How does a small helical binder hold a surface that mixes exposed leucines and a methionine with acidic side chains and loop backbone? It must cover the greasy parts while giving any polar group it buries a substitute for water. Our target is a fasciclin domain-containing protein from Betaproteobacteria.

Target sequence: MIQSNHNIFEGCTLCNLIDTAVSAGVFQVWSQLVAKSKWLQVLSSQQEDFTLFAPTDKAFATLSEDYIANLQANSSMLDRFLGHFIVPRMALISGEDVRQVSVVGDDLLIRTVNDRGMVNSAKITFQNILATNGIIHGIDTIQIFNTQLASTSDGL

Starting binder, 66 residues: QARSYGQSGFSTYKLIMLERRFEAHIEAAEREGTPEFLRIARKYRRPLAWLRRLRRRKEREARARR

A model of the two together, with the target as the first chain:
Amino acid sequence: MIQSNHNIFEGCTLCNLIDTAVSAGVFQVWSQLVAKSKWLQVLSSQQEDFTLFAPTDKAFATLSEDYIANLQANSSMLDRFLGHFIVPRMALISGEDVRQVSVVGDDLLIRTVNDRGMVNSAKITFQNILATNGIIHGIDTIQIFNTQLASTSDGL
Amino acid sequence: QARSYGQSGFSTYKLIMLERRFEAHIEAAEREGTPEFLRIARKYRRPLAWLRRLRRRKEREARARR
Repeated sequence: MIQSNHNIFEGCTLCNLIDTAVSAGVFQVWSQLVAKSKWLQVLSSQQEDFTLFAPTDKAFATLSEDYIANLQANSSMLDRFLGHFIVPRMALISGEDVRQVSVVGDDLLIRTVNDRGMVNSAKITFQNILATNGIIHGIDTIQIFNTQLASTSDGL
Repeated sequence: QARSYGQSGFSTYKLIMLERRFEAHIEAAEREGTPEFLRIARKYRRPLAWLRRLRRRKEREARARR
């Protein structure tokens, strides 16, 4: 994919989801995790469209370094963790309420309050970042699903 | 009322700005001109058309409130 500068972050125009997330500058932890997962190749390709509800680096700061290290040490755990935030279609935030389903089956209720999108309990802090194969929405909270994200000794 | 309160969607300004972002991406893709980028431009046109219809609906609703 060829990159050029700008959109709301002025990073690159006509970039795939991976390059767009990198150039946005607020998804460094997300991008590092994706790079070690099965999702790197999938989200780099132009074969299908995806929407990423990517936690920002600020959202990741609420997780321990041990939890992040455990994700990186277990590829199936990492792939599933990331799947919670991936929707297999283009899902624009337009102000209309809509339900989406993640690639791992989570219900994601998208709502708008005072020009700001919400997904379940999370604020969408960066909306509608366009990529050639999808859209990125930055979220401020990681634990927005009914399924507990693995961080304990009880098996995840 | 939700419409008078204005909380059930994006403002007209925010919709216009989102439309302009789609237009810029379409224009950039058409400038590249390869078959892949022309396909990408076509992909962006459907959301843009939908956003324009949504904005027009909100503008009609605002006029009708007068």

The binder has an N-terminal loop and two helices. Every structure here is computed, as is every verdict on binding; nothing is measured. Each step mutates the working design, the best so far, and is compared with it. Residues belong to the binder unless labelled as the target's.

We begin with Met17Glu/Pro47Glu. Met17, in helix 1, has no steady contact, and Pro47, in helix 2, grazes target Leu92. The variant is predicted to bind better and becomes the working design. Glu17 stays clear, while Glu47 lies against target Met90 and Leu92. Replacing proline may also steady the helix, though neither mutation is tested alone.

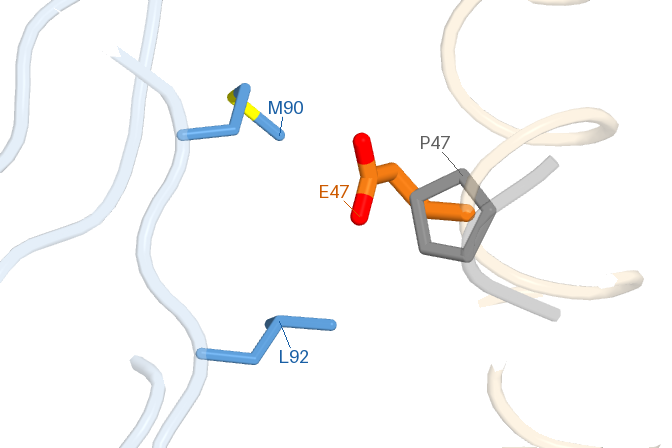
Pro47Glu beside target Met90 and Leu92, with the old side chain gray, the new one orange and target residues blue. Dashes in these pictures mark polar contacts in a single prediction; the description keeps to bonds found in a majority of the models.

Next comes Leu15Tyr/Arg21His, in helix 1. Leu15 rests on target Ser94, and Arg21 hydrogen-bonds to the backbone of target Asn128. The pair raises predicted affinity and is carried forward. Tyr15 hydrogen-bonds to the backbone of target Ser94, while His21 keeps arginine's bond and contacts target Leu130. Both additions plausibly help.

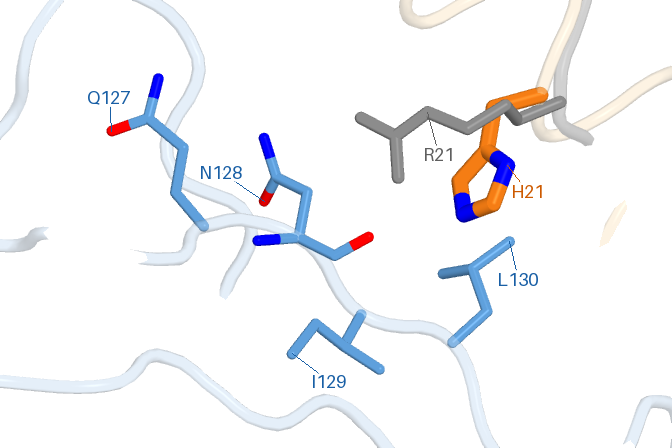
Arg21His with target Gln127, Asn128, Ile129 and Leu130.

Gln7Ala/Tyr15Leu changes loop residue Gln7, whose backbone bonds to target Asn114, and Tyr15, bonded to target Ser94. For predicted binding, this is harmful. Both bonds vanish, as do those from Gly9 to target Thr112 and Asp115 and from His21 to target Asn128. The loop seems to loosen.

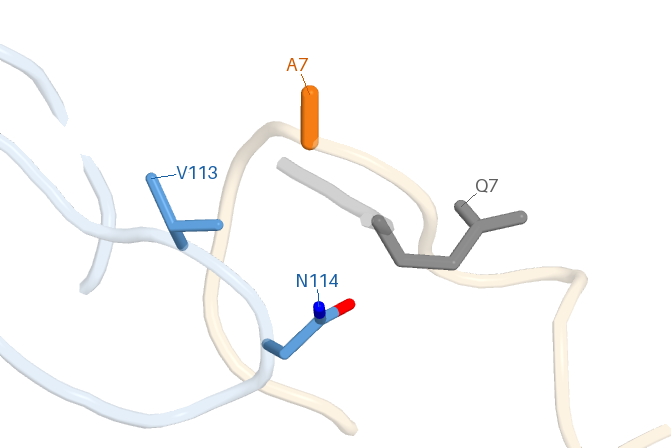
Gln7Ala near target Val113 and Asn114.

In Ala24Met/Arg39Gln, Ala24 of helix 1 has no steady partner, and Arg39 of helix 2 brushes target Gln46. The modelled mutant looks like a setback. Neither new residue engages the target, and His21 loses its hydrogen bond, but the contacts offer no clear explanation.

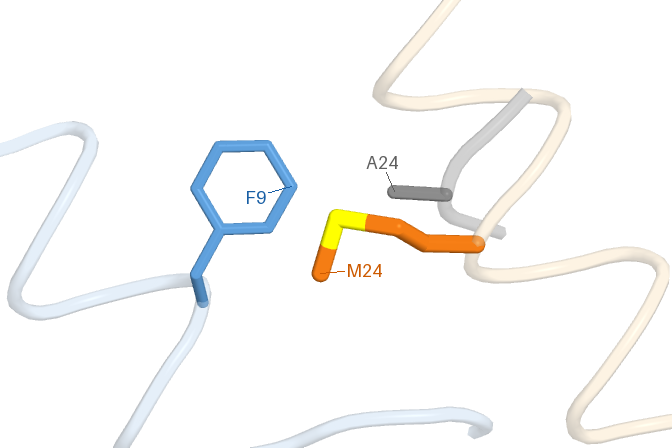
Ala24Met near target Phe9.

Consider Gly6Gln/Gly9Glu/Lys43Leu. Gly6 skims target Val113 and Asn114, and Gly9 pairs backbones with target Thr112 and Asp115. Lys43, in helix 2, forms a salt bridge with target Asp49 and bonds to the backbone of target Thr132. With these mutations, affinity is expected to fall sharply. No reliable binding geometry emerges. Side chains may crowd the loop, and leucine cannot replace lysine's polar bonds.

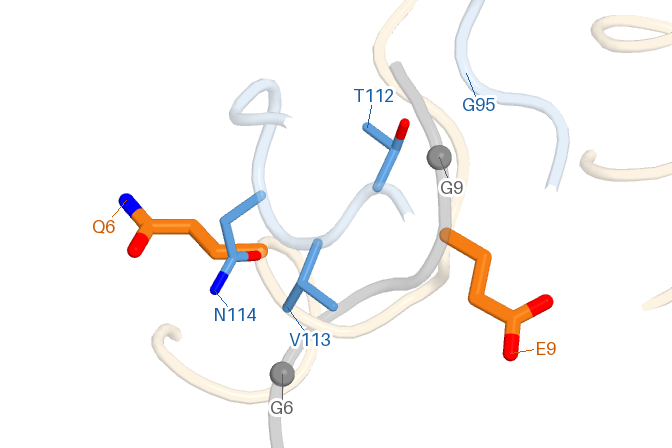
Gly9Glu and Gly6Gln laid onto the earlier pose, with target Gly95, Thr112, Val113 and Asn114.

Gly9His/Lys43His/Trp50Thr revisits Gly9's backbone pairing and Lys43's salt bridge, and also changes Trp50 of helix 2, which covers target Leu92 and Ser94. The predicted complex weakens greatly, and the binder's placement is uncertain. Histidine is bulkier than glycine, but shorter than lysine and mostly uncharged; threonine covers less than tryptophan. Any of these could be responsible.

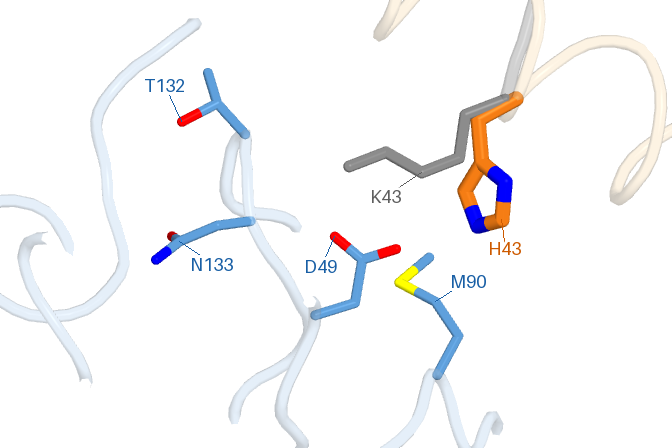
Lys43His laid onto the earlier pose, with target Asp49, Met90, Thr132 and Asn133.

Now take Ser8Tyr/Lys14Glu. Loop residue Ser8 lightly touches target Thr112, and Lys14 of helix 1 lies against target Asp115. This variant is predicted to bind far worse. The binder shifts, Tyr8 grazes target Asp115, Glu14 loses contact, and the backbone bonds of Gln7 and Gly9 break. Repulsion between carboxylates is one likely cause, and tyrosine's bulk another.

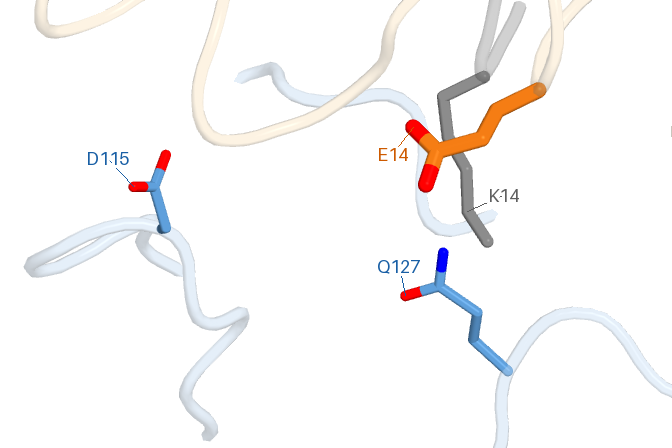
Lys14Glu with target Asp115 and Gln127.

His25Phe/Glu36Arg alters His25 of helix 1, against target Thr13 and Leu130, and Glu36 of helix 2, just reaching target Gln46. Computed affinity is essentially unchanged, so the working design stays. Phe25 spreads over target Leu14, Leu130, Ala131 and Thr132, and Arg36 settles on target Gln46. More contact need not mean better predicted binding.

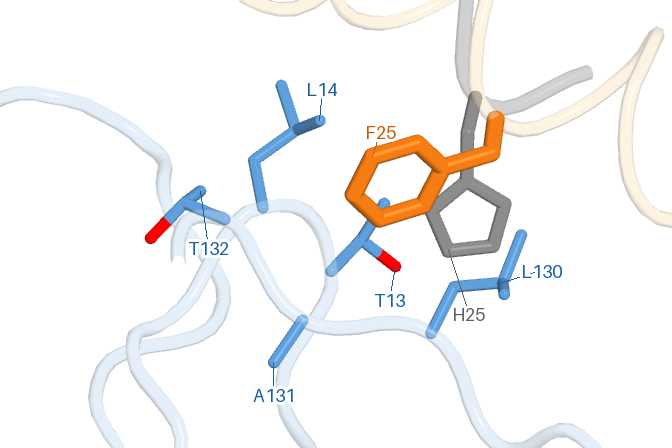
His25Phe among target Thr13, Leu14, Leu130, Ala131 and Thr132.

Gly6Asn/Phe10Asn returns to the loop, where Gly6 grazes target Val113 and Asn114, and Phe10 nestles among target Ile93, Ser94, Gly95, Thr112 and Asp115. For modelled binding, the pair is very harmful. Neither asparagine holds a contact, the binder moves, and the loop's backbone pairing is lost. A small amide presumably cannot fill the ring's place, though losing glycine may also matter.

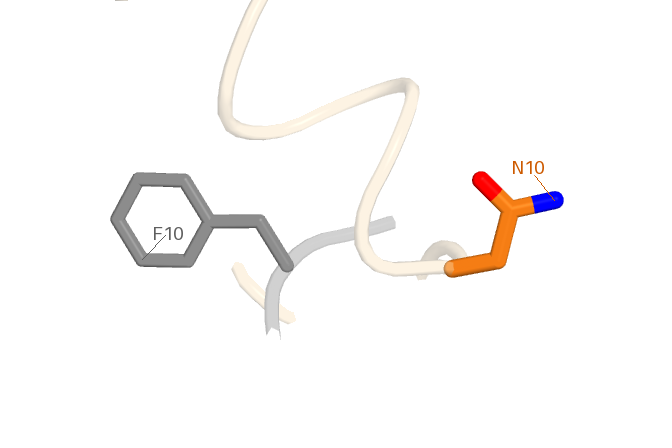
Phe10Asn with the old binder laid onto the new pose, and no target residue close enough to draw.

In Gln7Glu/Gly9Ala/Leu18Gln, the first two residues supply that backbone pairing, while Leu18 of helix 1 leans on target Asn128. The prediction looks like a major setback. In a shifted pose, Gln18 hydrogen-bonds to target Gln127 and Asn128, but Glu7 and Ala9 disengage, and Phe10 leaves target Ile93, Ser94 and Gly95. The new bonds apparently cannot compensate for the loop.

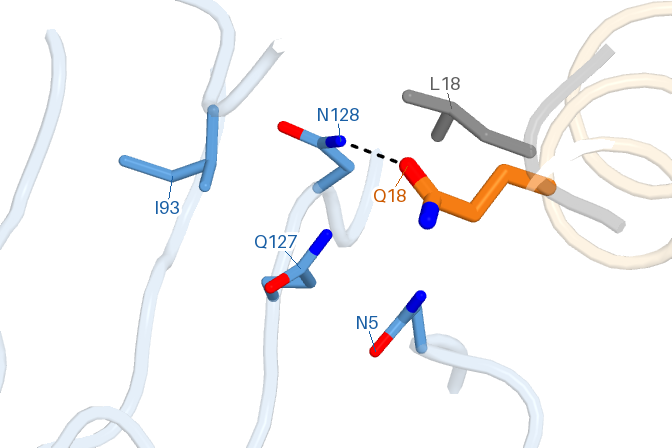
Leu18Gln with target Asn5, Ile93, Gln127 and Asn128.

The following step is Ser8Thr/Tyr44Phe. Ser8 brushes target Thr112, and Tyr44 of helix 2 hydrogen-bonds to the backbone of target Ala131. Affinity is expected to stay put, and the pair is not kept. Thr8 behaves like serine, and Phe44 lightly touches target Leu14, Met90, Ala131 and Thr132. Tyrosine's hydroxyl appears dispensable here.

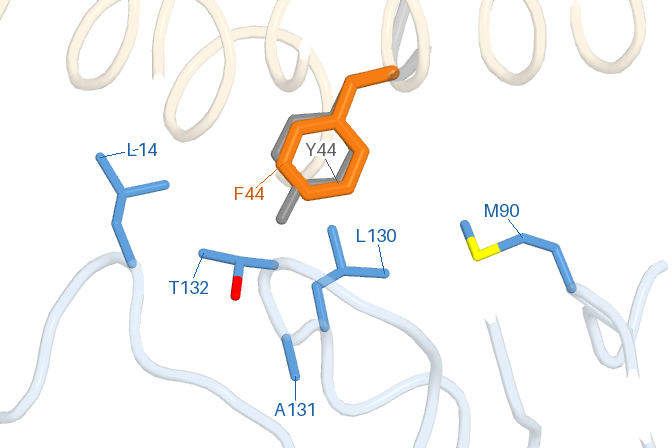
Tyr44Phe among target Leu14, Met90, Leu130, Ala131 and Thr132.

Thr12Ile/His21Leu/Ile40Thr spans both helices. Thr12 has no steady partner, His21 bonds to target Asn128 and touches target Leu130, and Ile40 meets target Thr132. The modelled complex strengthens, giving a new working design. Ile12 stays clear, Thr40 keeps its neighbour, and Leu21 gives up the hydrogen bond but remains on target Leu130. Phe37 now reaches target Thr132, and Leu51 target Ser94, although Lys58 loses a salt bridge to target Glu96. Better nonpolar fit may explain the gain, but no single mutation can claim it.

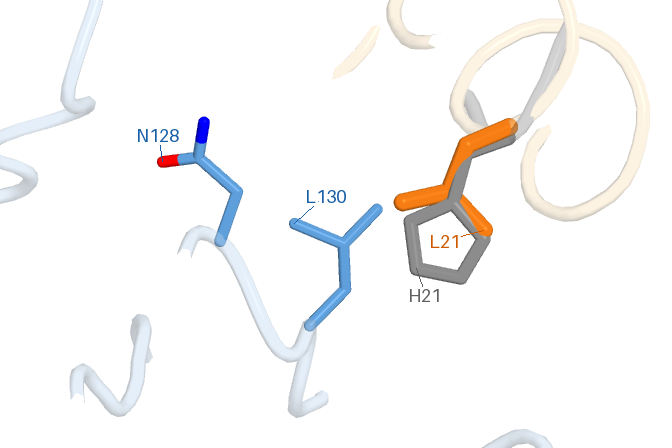
His21Leu beside target Asn128 and Leu130.

With Glu36Gln/Tyr44Glu, we replace Glu36, against target Gln46, and Tyr44, which covers target Met90 and Leu130 while bonding to target Ala131. The variant is predicted to bind much worse, and no trustworthy pose is found. Since position 36 earlier accepted arginine and position 44 phenylalanine, the likelier cause is exchanging a ring for a charge beside nonpolar residues.

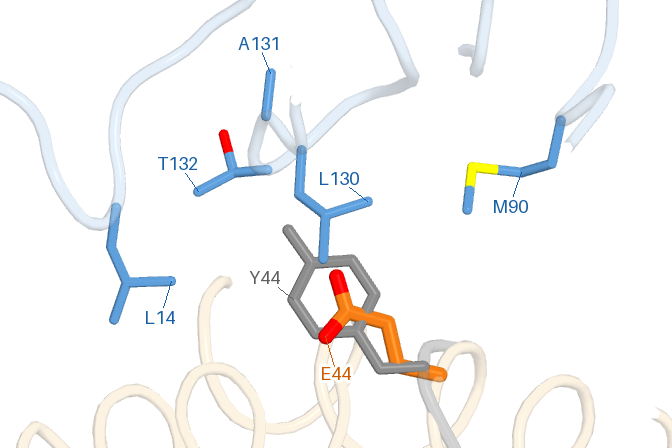
Tyr44Glu laid onto the earlier pose, with target Leu14, Met90, Leu130, Ala131 and Thr132.

In Gly6Ala/Tyr15Asp, Gly6 skims target Val113 and Asn114, while Tyr15 both rests on and bonds to target Ser94. The mutations lower predicted affinity steeply. The binder shifts, Ala6 grazes target Phe9, Asp15 only brushes target Ser94, and the loop's backbone pairing breaks. The loop may need glycine's flexibility, or aspartate may be too short to replace tyrosine.

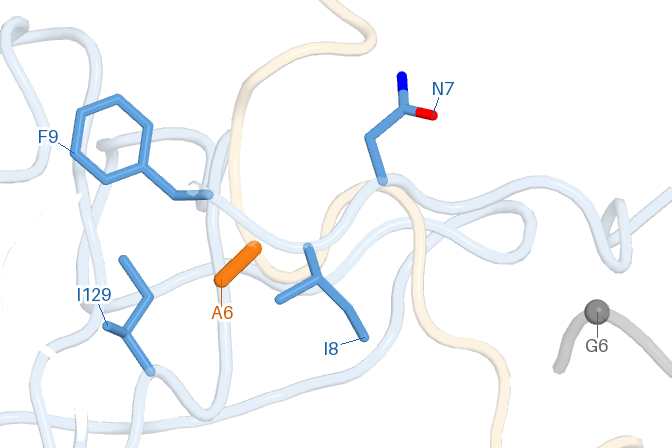
Gly6Ala with the old binder laid onto the new pose, near target Asn7, Ile8, Phe9 and Ile129.

Glu32Asn/Phe37Tyr changes Glu32 of helix 1, which has no steady contact, and Phe37 of helix 2, against target Leu14 and Thr132. For computed binding, this is inconsequential, and the working design stands. Asn32 grazes target Leu14, while Tyr37 keeps the ring's contacts and bonds to that leucine's backbone. The bond may merely repay the cost of displacing water.

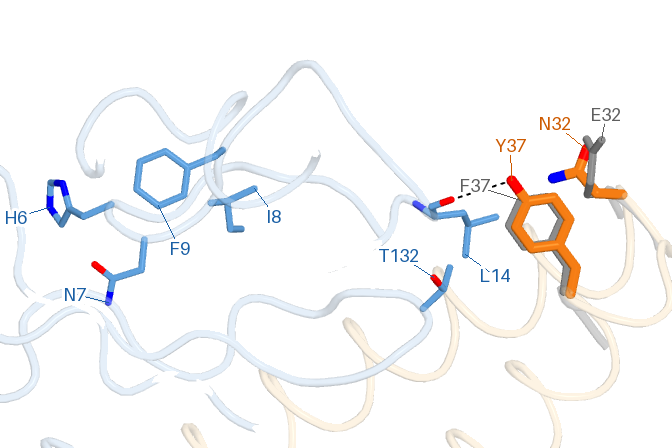
Phe37Tyr and Glu32Asn near target Phe9, Leu14 and Thr132.

Turn to Phe22Lys/Arg31Lys, in helix 1. Phe22 bridges target Leu92 and Leu130, whereas Arg31 has no steady partner. In prediction, the mutant looks far worse, with no dependable placement. Arg31Lys is conservative, so suspicion falls on putting a charge between two leucines.

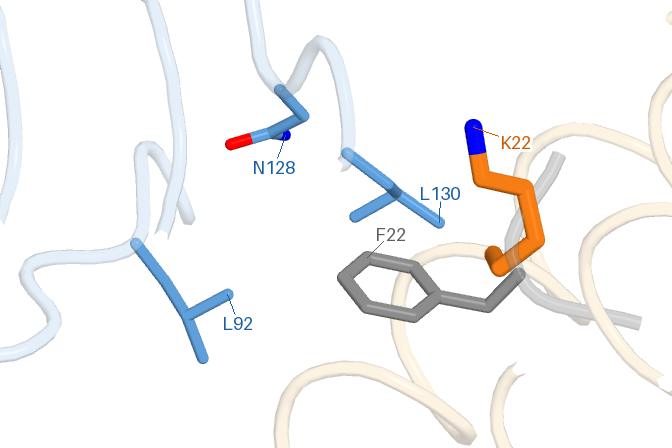
Phe22Lys with target Leu92, Asn128 and Leu130.

The best design overall is the one produced by Thr12Ile/His21Leu/Ile40Thr. Relative to the start it carries Thr12Ile/Leu15Tyr/Met17Glu/Arg21Leu/Ile40Thr/Pro47Glu, and it is predicted to bind far better, with a confidently modelled interface.

Final sequence: QARSYGQSGFSIYKYIELERLFEAHIEAAEREGTPEFLRTARKYRRELAWLRRLRRRKEREARARR

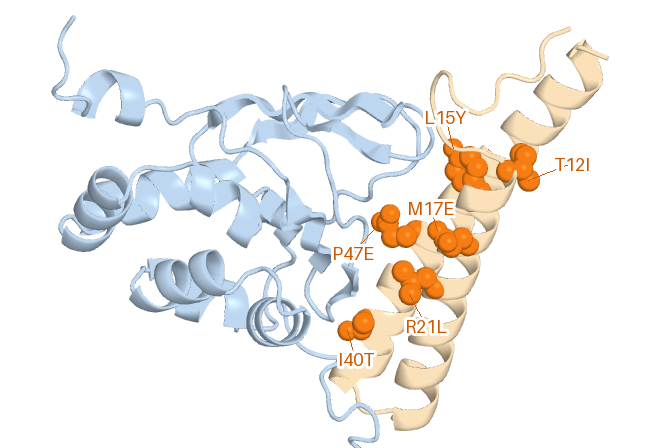
The final complex, with the target pale blue, the binder pale orange and side chains that differ from the start as orange spheres.

What does this target want? Since mutations come in groups, advice on single positions is inference. The predictions favor a loop that pairs its backbone with target Thr112, Asn114 and Asp115, retaining Gly6, Gln7 and Gly9, a small residue at 8 and a ring at 10. They favor Tyr15 at target Ser94, nonpolar Leu18, Leu21 and Phe22 over the patch around target Leu92 and Leu130, and phenylalanine or tyrosine at 37 and 44. Basic residues face the target's acids: Lys14 at Asp115, Lys43 at Asp49, and the untested Arg57 at Glu96.

The predictions disfavor side chains in place of the loop glycines, acids at 14 or 15, and charges replacing the rings at 22 or 44. Extra contacts around positions 25, 36 and 37 bring no predicted gain, and new hydrogen bonds elsewhere do not appear to rescue a displaced loop.